Client: What is the target, and where does the binder sit?

Consultant: It is a cold-shock domain (CSD) protein from Ligilactobacillus agilis, possibly just one domain of it. The binder, a nanobody, covers exposed aromatic side chains on its strands and reaches the lysine-bearing loops around them. All structures and outcomes here come from a structural model, so they are plausible predictions that no measurement has confirmed.

Client: Here is the target sequence: MLTGVIDTFETEKGYGFIKPDDSRDKVFMYYTALKQGDFKTLSPGQKVKFLIMEGKKGPQAVMVELID

And the starting nanobody: QVKLEESGGGLVQAGGSLRLSCAASGSTSLIIVMGWFRQAPGKEREFVADILADDGSTYYADSVKGRFTIYRDNYKNTVYLQMNSLKPEDTAVYYCNALLYPNYEEYWGQGTQVTVSS

The predicted pose of the binder on its target:
């Protein structure tokens, strides 16, 4: 799994972005990608592990879990 | 780039229903999420609902949950907002919005007026 931090997460809209630790561009995350916990508690700087789903529409973060 | 065209607004009595449509054209394969925002006179624009293009997952503002339903037409790059049990406080201009790859740019429609009379 990849690691990174929550870049932004707008709980009112139900989506945000993860900044991967490997310096690639930020990745879109919809709230349904969070495996456990309440997406309403997500905030910038929280550490996560995740996978990137790649497809015709572009990359999305999936299987997102808070770490630490 | 995409162009978003809203339709379906109008005047309706409290308790009534309307269906808004947002037709997307242009680079529609790049759309990540489409949704609706609204703005009442003298208030800030607020989120209503969105739908993820990839799998059709949805998210709703608490104020509309259970009354509004967002869905899409698989054939037309069109997103709908079914609004039931309308209240006067739902009166606003409703804007369609889309977020696109690769730069995460947002695009907005021109808006459609919804007026709910008591």
């Amino acid at each position: 799994m990849l690691t990174g931090v929550i870049d932004t997460f707008e709980t009112e809209k139900g989506y945000g972005f993860i900044k991967p630790d490997d310096s690639r561009d930020k990745v879109f995350m919809y709230y349904t990608a969070l495996k456990q916990g309440d997406f309403k508690t997500l905030s910038p700087g929280q550490k996560v592990k995740f996978l990137i789903m790649e497809g015709k529409k572009g990359p999305q973060a999936v299987m997102v879990e808070l770490i630490d | 780039q995409v162009k978003l065209e809203e339709s379906g607004g109008g005047l309706v009595q409290a308790g009534g229903s309307l269906r808004l449509s947002c037709a997307a054209s242009g680079s529609t394969s790049l759309i990540i999420v489409m949704g609706w925002f609204r703005q009442a006179p003298g208030k800030e624009r607020e989120f209503v609902a969105d739908i993820l293009a990839d799998d059709g997952s949805t998210y709703y503002a608490d104020s509309v949950k259970g009354r509004f339903t967002i869905y899409r037409d698989n054939y037309k790059n069109t997103v709908y907002l079914q609004m039931n049990s309308l209240k006067p406080e739902d009166t606003a201009v409703y804007y369609c919005n889309a977020l696109l790859y690769p730069n995460y740019e947002e695009y907005w429609g021109q808006g459609t007026q919804v007026t709910v009379s008591s």

Consultant: Numbering runs sequentially along each chain, not by an antibody scheme. Swaps are always in the binder, and the residues they touch are the target's. Each candidate is built on, and compared with, the best design so far: the baseline.

Client: The first candidate has Y59R and L99I. In CDR2, Y59 lies against target E12, K13, G14, Y31 and F39 and hydrogen-bonds to T11 and Y30. In CDR3, L99 touches target Y15 and F28. What happens?

Consultant: It ranks far lower. No reliable binding arrangement emerges, so contacts cannot apportion the blame.

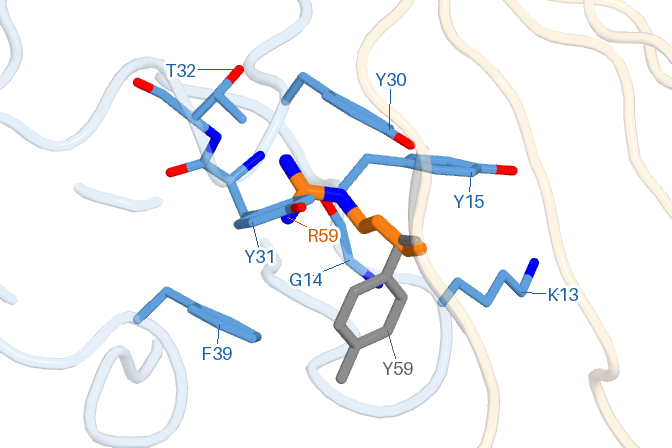
Y59R, overlaid on the baseline pose near target Y30, Y31 and F39, with the old side chain gray, the new one orange and target residues blue. Each close-up shows one of several predicted models, with close polar atoms joined by dashes; the text goes by what most predictions agree on, which may be fewer bonds.

Client: And L99I alone, at that contact with target Y15 and F28?

Consultant: Predicted affinity is much lower. I99 keeps Y15 but loses F28, and binder V33 loses Y15. Isoleucine branches closer to the backbone, which probably fits this aromatic surface poorly.

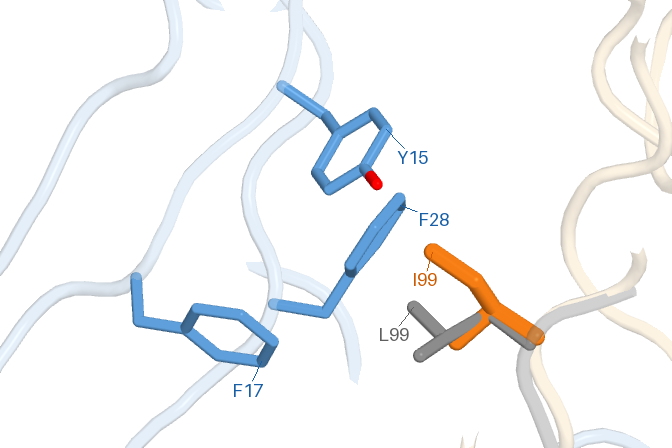
L99I beside target Y15, F17 and F28.

Client: What about Y104H in CDR3? Y104 rests on target F17, K26 and F28 and hydrogen-bonds to the K26 and F28 backbones.

Consultant: The swap is expected to reduce affinity. Histidine retains only F17, probably because it is too short to reach where tyrosine's ring and hydroxyl do.

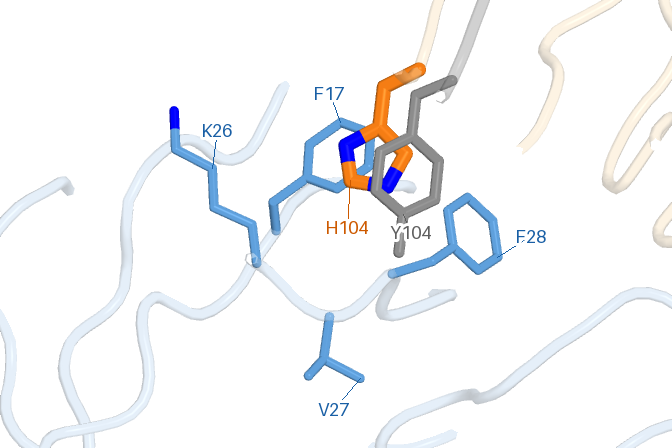
Y104H beside target F17, K26 and F28.

Client: Take I31Q and V33W in CDR1, with A53R in CDR2. I31 grazes target K57, V33 touches Y15 and F28, and A53 sits against K57.

Consultant: This is expected to be a far weaker binder, with no dependable placement on the target. Tryptophan may crowd the aromatics, or arginine may repel K57, but neither is tested alone.

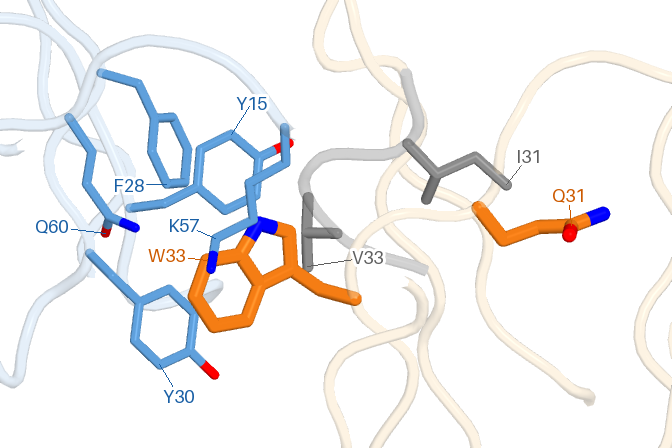
V33W and I31Q with target Y15, F28 and K57.

Client: How about I32L, Y104W and E106F? I32 touches target F28, Y104 spans F17, K26 and F28, and E106 in CDR3 forms a salt bridge with K13.

Consultant: That candidate ranks far lower, and its complex is uncertain. Phenylalanine cannot make the salt bridge, though the other swaps may also contribute.

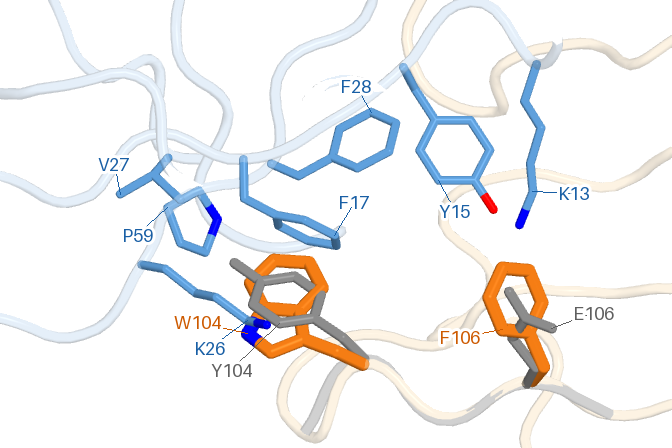
Y104W and E106F, overlaid on the baseline pose near target K13, F17 and F28.

Client: Next come I31T and Y101F. I31 skims target K57, while Y101 in CDR3 lies along K57, G58 and P59 and hydrogen-bonds to the P59 backbone.

Consultant: Predicted affinity is about the same, so the baseline stays. T31 still skims K57, and F101 keeps the packing without the hydrogen bond, suggesting the ring matters more than its hydroxyl. Binder V33 loses F28, and S57 loses its bond to Y30.

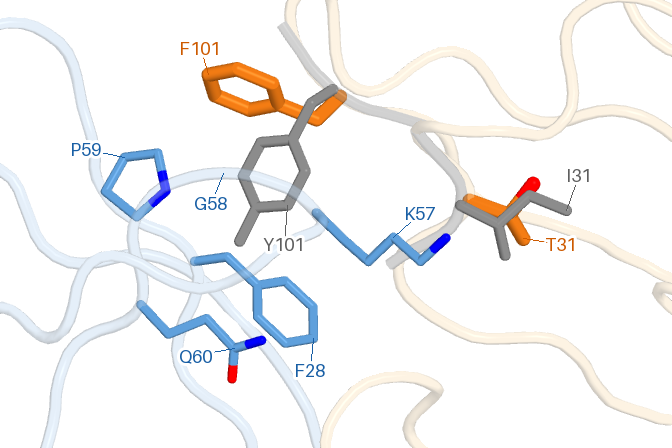
Y101F and I31T with target K57, G58 and P59.

Client: What of L52I with Y59R? L52 in CDR2 touches target F28 and Y30, and Y59 reaches from the T11 loop to Y31 and F39.

Consultant: Together they are expected to reduce affinity. I52 trades F28 for Y31, while R59 keeps Y31 and F39 and bonds to the E12 and K13 backbones. Binder I31 and D54 gain links to K57, but V33 leaves Y15 and F28 for Y30, and framework F37 loses K13. The disturbed central packing may outweigh the gains.

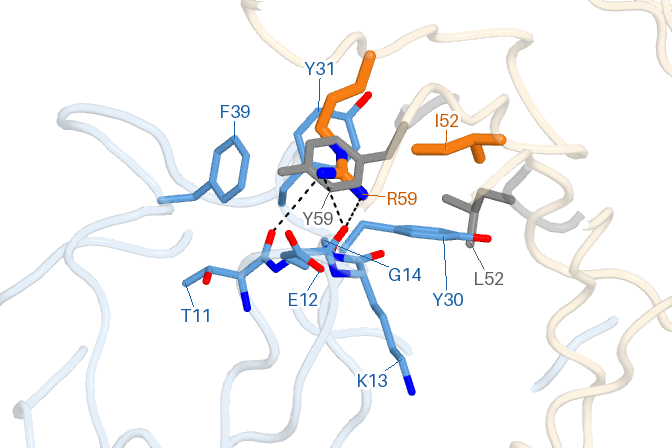
Y59R and L52I with target E12, K13, Y30 and Y31.

Client: And S29E with Y104M? S29 in CDR1 only brushes target K57; Y104 covers F17, K26 and F28.

Consultant: Predicted affinity is far lower, with no trustworthy structure to inspect. Losing tyrosine is a plausible cause, given Y104H, but S29E could share the blame.

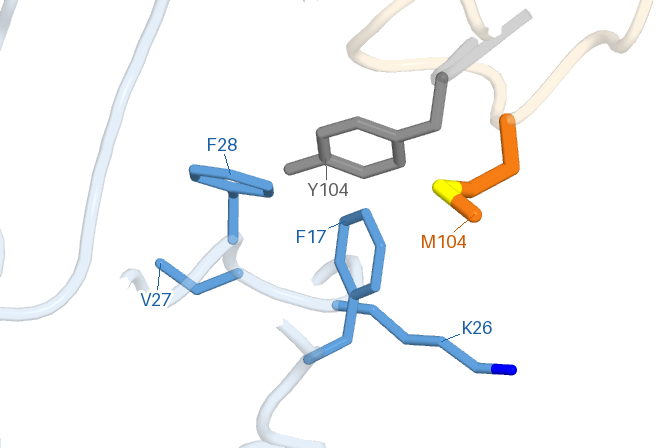
Y104M beside target F17, K26 and F28.

Client: What does L52N do, replacing the leucine against target F28 and Y30?

Consultant: It ranks higher and becomes the baseline. N52 keeps Y30, gives up F28 and hydrogen-bonds to Q60. Binder D50 adds a backbone bond to Y30, and D54 bonds to the K56 backbone, although Y101 loses K57. The new polar links probably repay the lost packing.

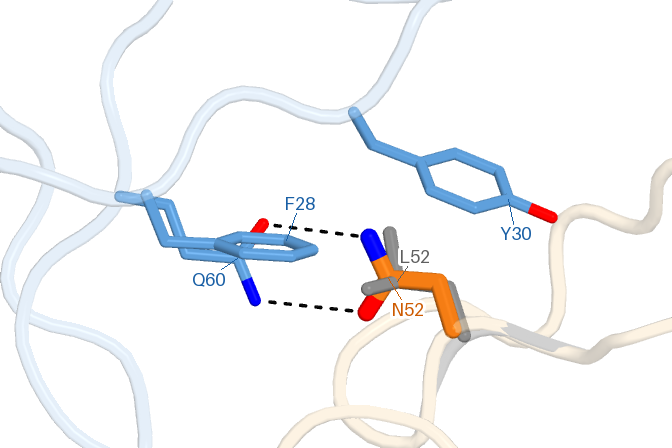
L52N with target F28, Y30 and Q60.

Client: Now A53M and D54S in CDR2. A53 touches target K57, and D54 touches G55 and bonds to the K56 backbone.

Consultant: The pair is expected to enhance affinity, and both carry forward. M53 stays against K57, and S54 hydrogen-bonds to Q60. Binder I31 gains a backbone bond to K57 and Y101 returns to it, while Y59 loses E12 and Y104 its bond to F28. Methionine may better cover the lysine's hydrocarbon stem, but the two swaps' effects cannot be separated.

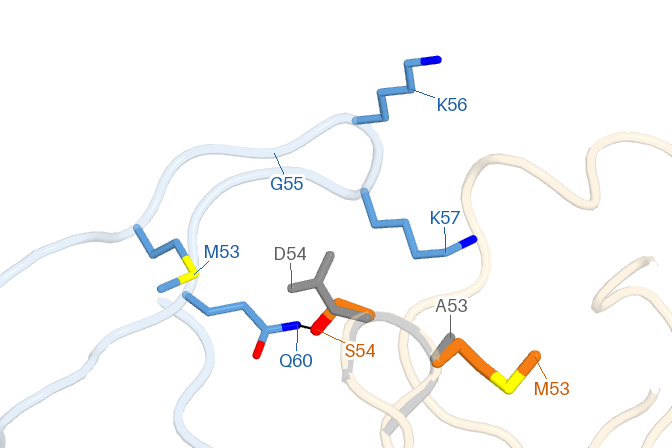
D54S and A53M with target G55, K56, K57 and Q60.

Client: Consider S29M, I32A and S57R. S29 now has a backbone bond to target K57, and I32 touches F28 and K57. Binder S57, in CDR2, rests on Y30 and bonds to it through the backbone.

Consultant: A much weaker binder is expected, and its position is unresolved. Alanine may leave a gap, or arginine may crowd Y30.

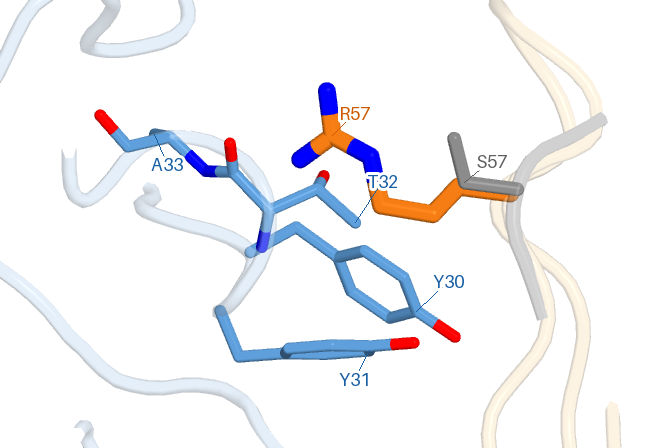
S57R, overlaid on the baseline pose near target Y30, Y31 and T32.

Client: What about T58M? This CDR2 threonine makes a backbone hydrogen bond to target Y31.

Consultant: It ranks about level and is not kept. M58 makes the same bond, and binder Y59 regains E12. A backbone contact probably depends little on the side chain.

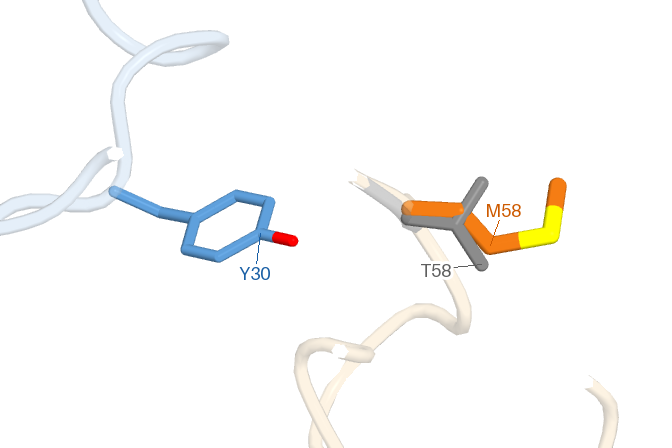
T58M near target Y30.

Client: And D50E with S57Q? Both CDR2 residues touch and hydrogen-bond to target Y30.

Consultant: Predicted affinity is lower. E50 still touches and bonds to Y30, while Q57 moves to target T32. Backbone bonds to Y30 disappear at binder positions 50, 57 and 59, as do the bonds from N52 to Q60 and Y104 to K26. The longer side chains may push CDR2 out of alignment.

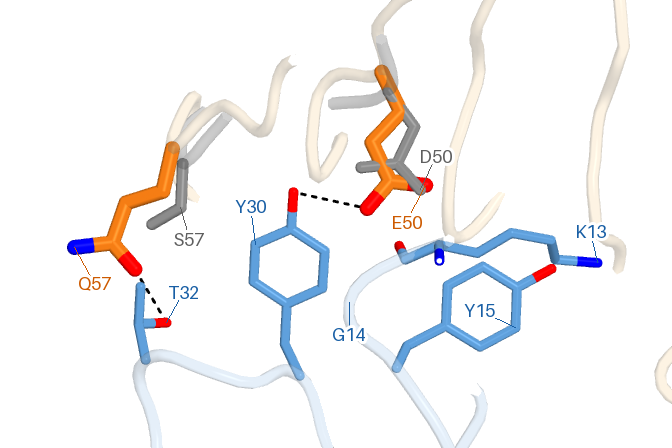
D50E and S57Q with target Y30 and T32.

Client: How do I32L, M53V and Y101F fare? All the old residues touch target K57; I32 also meets F28, and Y101 meets G58 and P59.

Consultant: The candidate ranks lower. The new side chains keep the same partners, so contacts explain little. Binder Y59 regains E12, while I31 loses its backbone bond to K57, perhaps reflecting a poorer fit around that lysine.

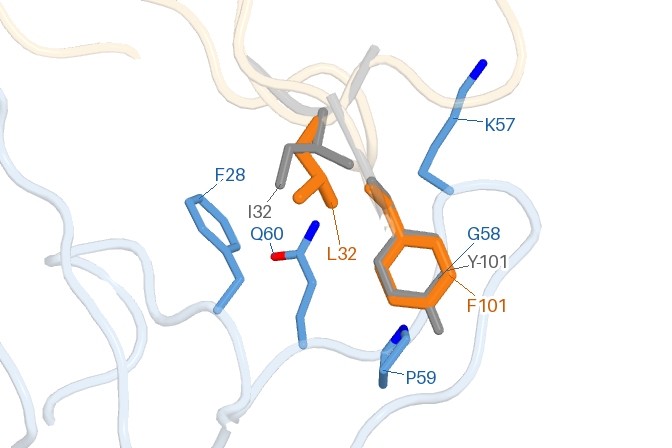
Y101F and I32L with target F28, K57 and P59.

Client: Next are N52A, Y59T and E106H. N52 touches target Y30 and bonds to Q60, and Y59 sits against K13, G14, Y31 and F39. E106 pairs with K13 but lies near the like-charged target E10.

Consultant: They are expected to reduce affinity sharply, and no credible complex results. Each removes chemistry used at the interface, so the losses may add up.

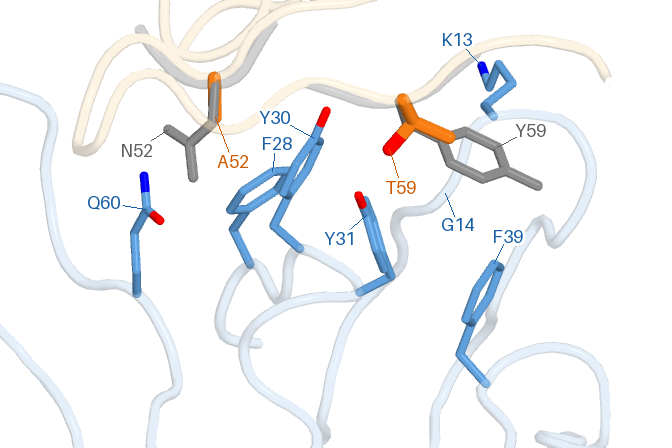
Y59T and N52A, overlaid on the baseline pose near target Y30, Y31, F39 and Q60.

Client: What of S29W, I31D and Y59L? S29 and I31 make backbone bonds to target K57, and Y59 bridges the T11 loop, Y31 and F39.

Consultant: This ranks far below the baseline. The binding geometry is too uncertain to show which swap is responsible.

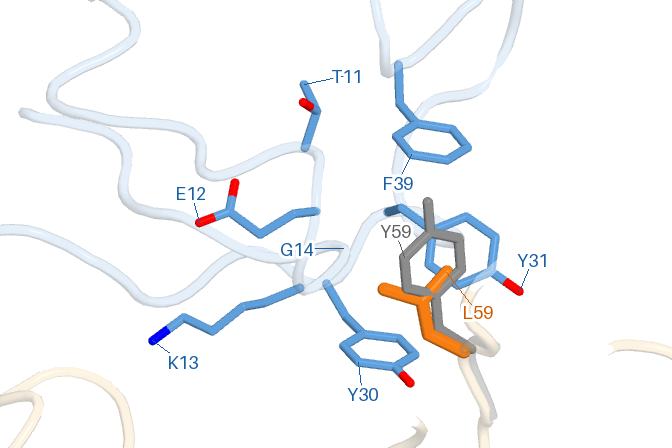
Y59L, overlaid on the baseline pose near target T11, K13, Y31 and F39.

Client: Take S29D, N52L and E105R. S29 bonds through its backbone to target K57, N52 meets Y30 and Q60, and E105 in CDR3 has no lasting target contact.

Consultant: This is expected to be a stronger binder and becomes the baseline. D29 keeps the backbone bond, L52 recovers F28 alongside Y30 but gives up Q60, and R105 finds no stable partner. Binder Y104 loses its K26 bond and F28 contact. Aspartate may suit the nearby target lysines, but contacts do not settle the cause. Since asparagine outranks leucine in the earlier single swap, the reversal cannot simply take the credit.

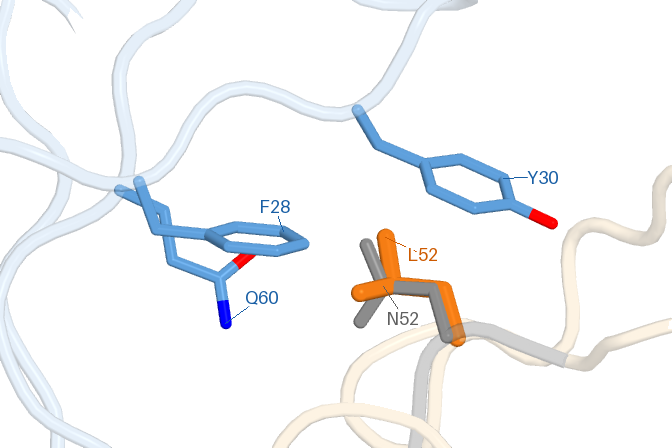
N52L with target F28, Y30 and Q60.

Client: And T28F with Y59L? T28 in CDR1 grazes target K57. Y59 touches K13, G14, Y31 and F39 and bonds to T11 and Y30.

Consultant: Predicted affinity is essentially unchanged, so the baseline stays. Binder F28 makes no persistent contact. L59 loses T11 and G14 but keeps the rest, and binder E106 gains a hydrogen bond to Y15. Leucine apparently supplies enough hydrophobic packing in this setting.

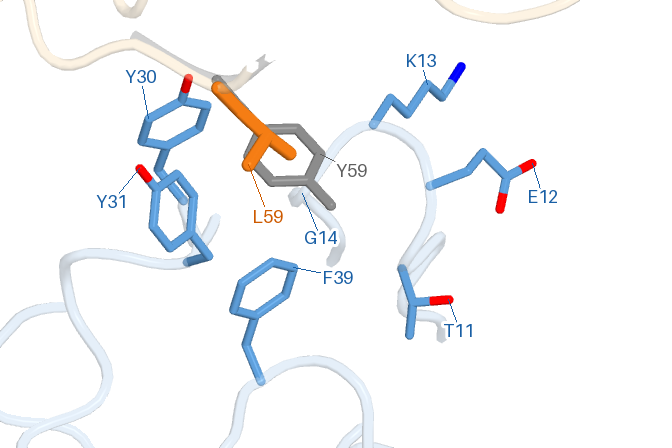
Y59L with target K13, Y30, Y31 and F39.

Client: Which design is best overall?

Consultant: The one carrying S29D, A53M, D54S and E105R, with position 52 back to leucine. It ranks far higher than the start, and its interface is predicted with confidence.

Its sequence is: QVKLEESGGGLVQAGGSLRLSCAASGSTDLIIVMGWFRQAPGKEREFVADILMSDGSTYYADSVKGRFTIYRDNYKNTVYLQMNSLKPEDTAVYYCNALLYPNYREYWGQGTQVTVSS

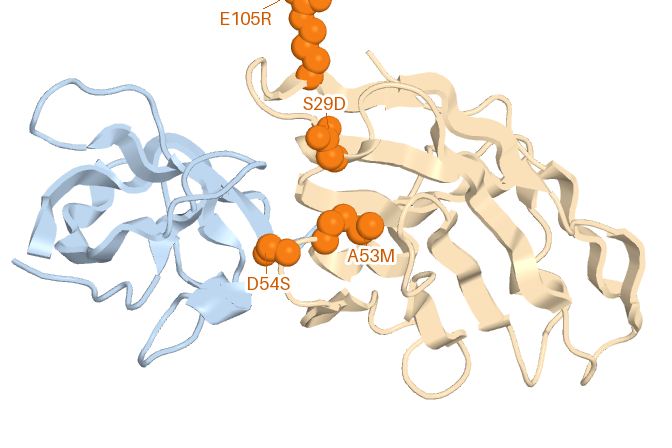
The whole final complex, with the target pale blue, the binder pale orange and side chains that differ from the start as orange spheres.

Client: So what does this target want from a binder?

Consultant: The predictions favor closely fitted hydrophobic side chains over target Y15, F28 and Y30, supplied by binder I32, V33, L52 and L99. Single swaps support leucine over isoleucine at 99, and tyrosine over histidine at 104, beside target F17 and K26. Position 52 also accepts asparagine, which reaches target Q60.

Around that center, they favor short D50 and S57 side chains that let CDR2's backbone bond to target Y30, and tyrosine, or in one setting leucine, at 59 against target Y31 and F39. Target K13 is met by binder F37, F47 and the acidic E106. Target K57 is held by M53, the Y101 ring and backbone bonds from D29 and I31, while the small, polar S54 bonds to target Q60.

The predictions argue against reshaping L99, shortening Y104 or lengthening 50 and 57 together. Bulk at 33, arginine at 59 and loss of the acid at 106 also look unfavorable, though that evidence comes only from combined swaps.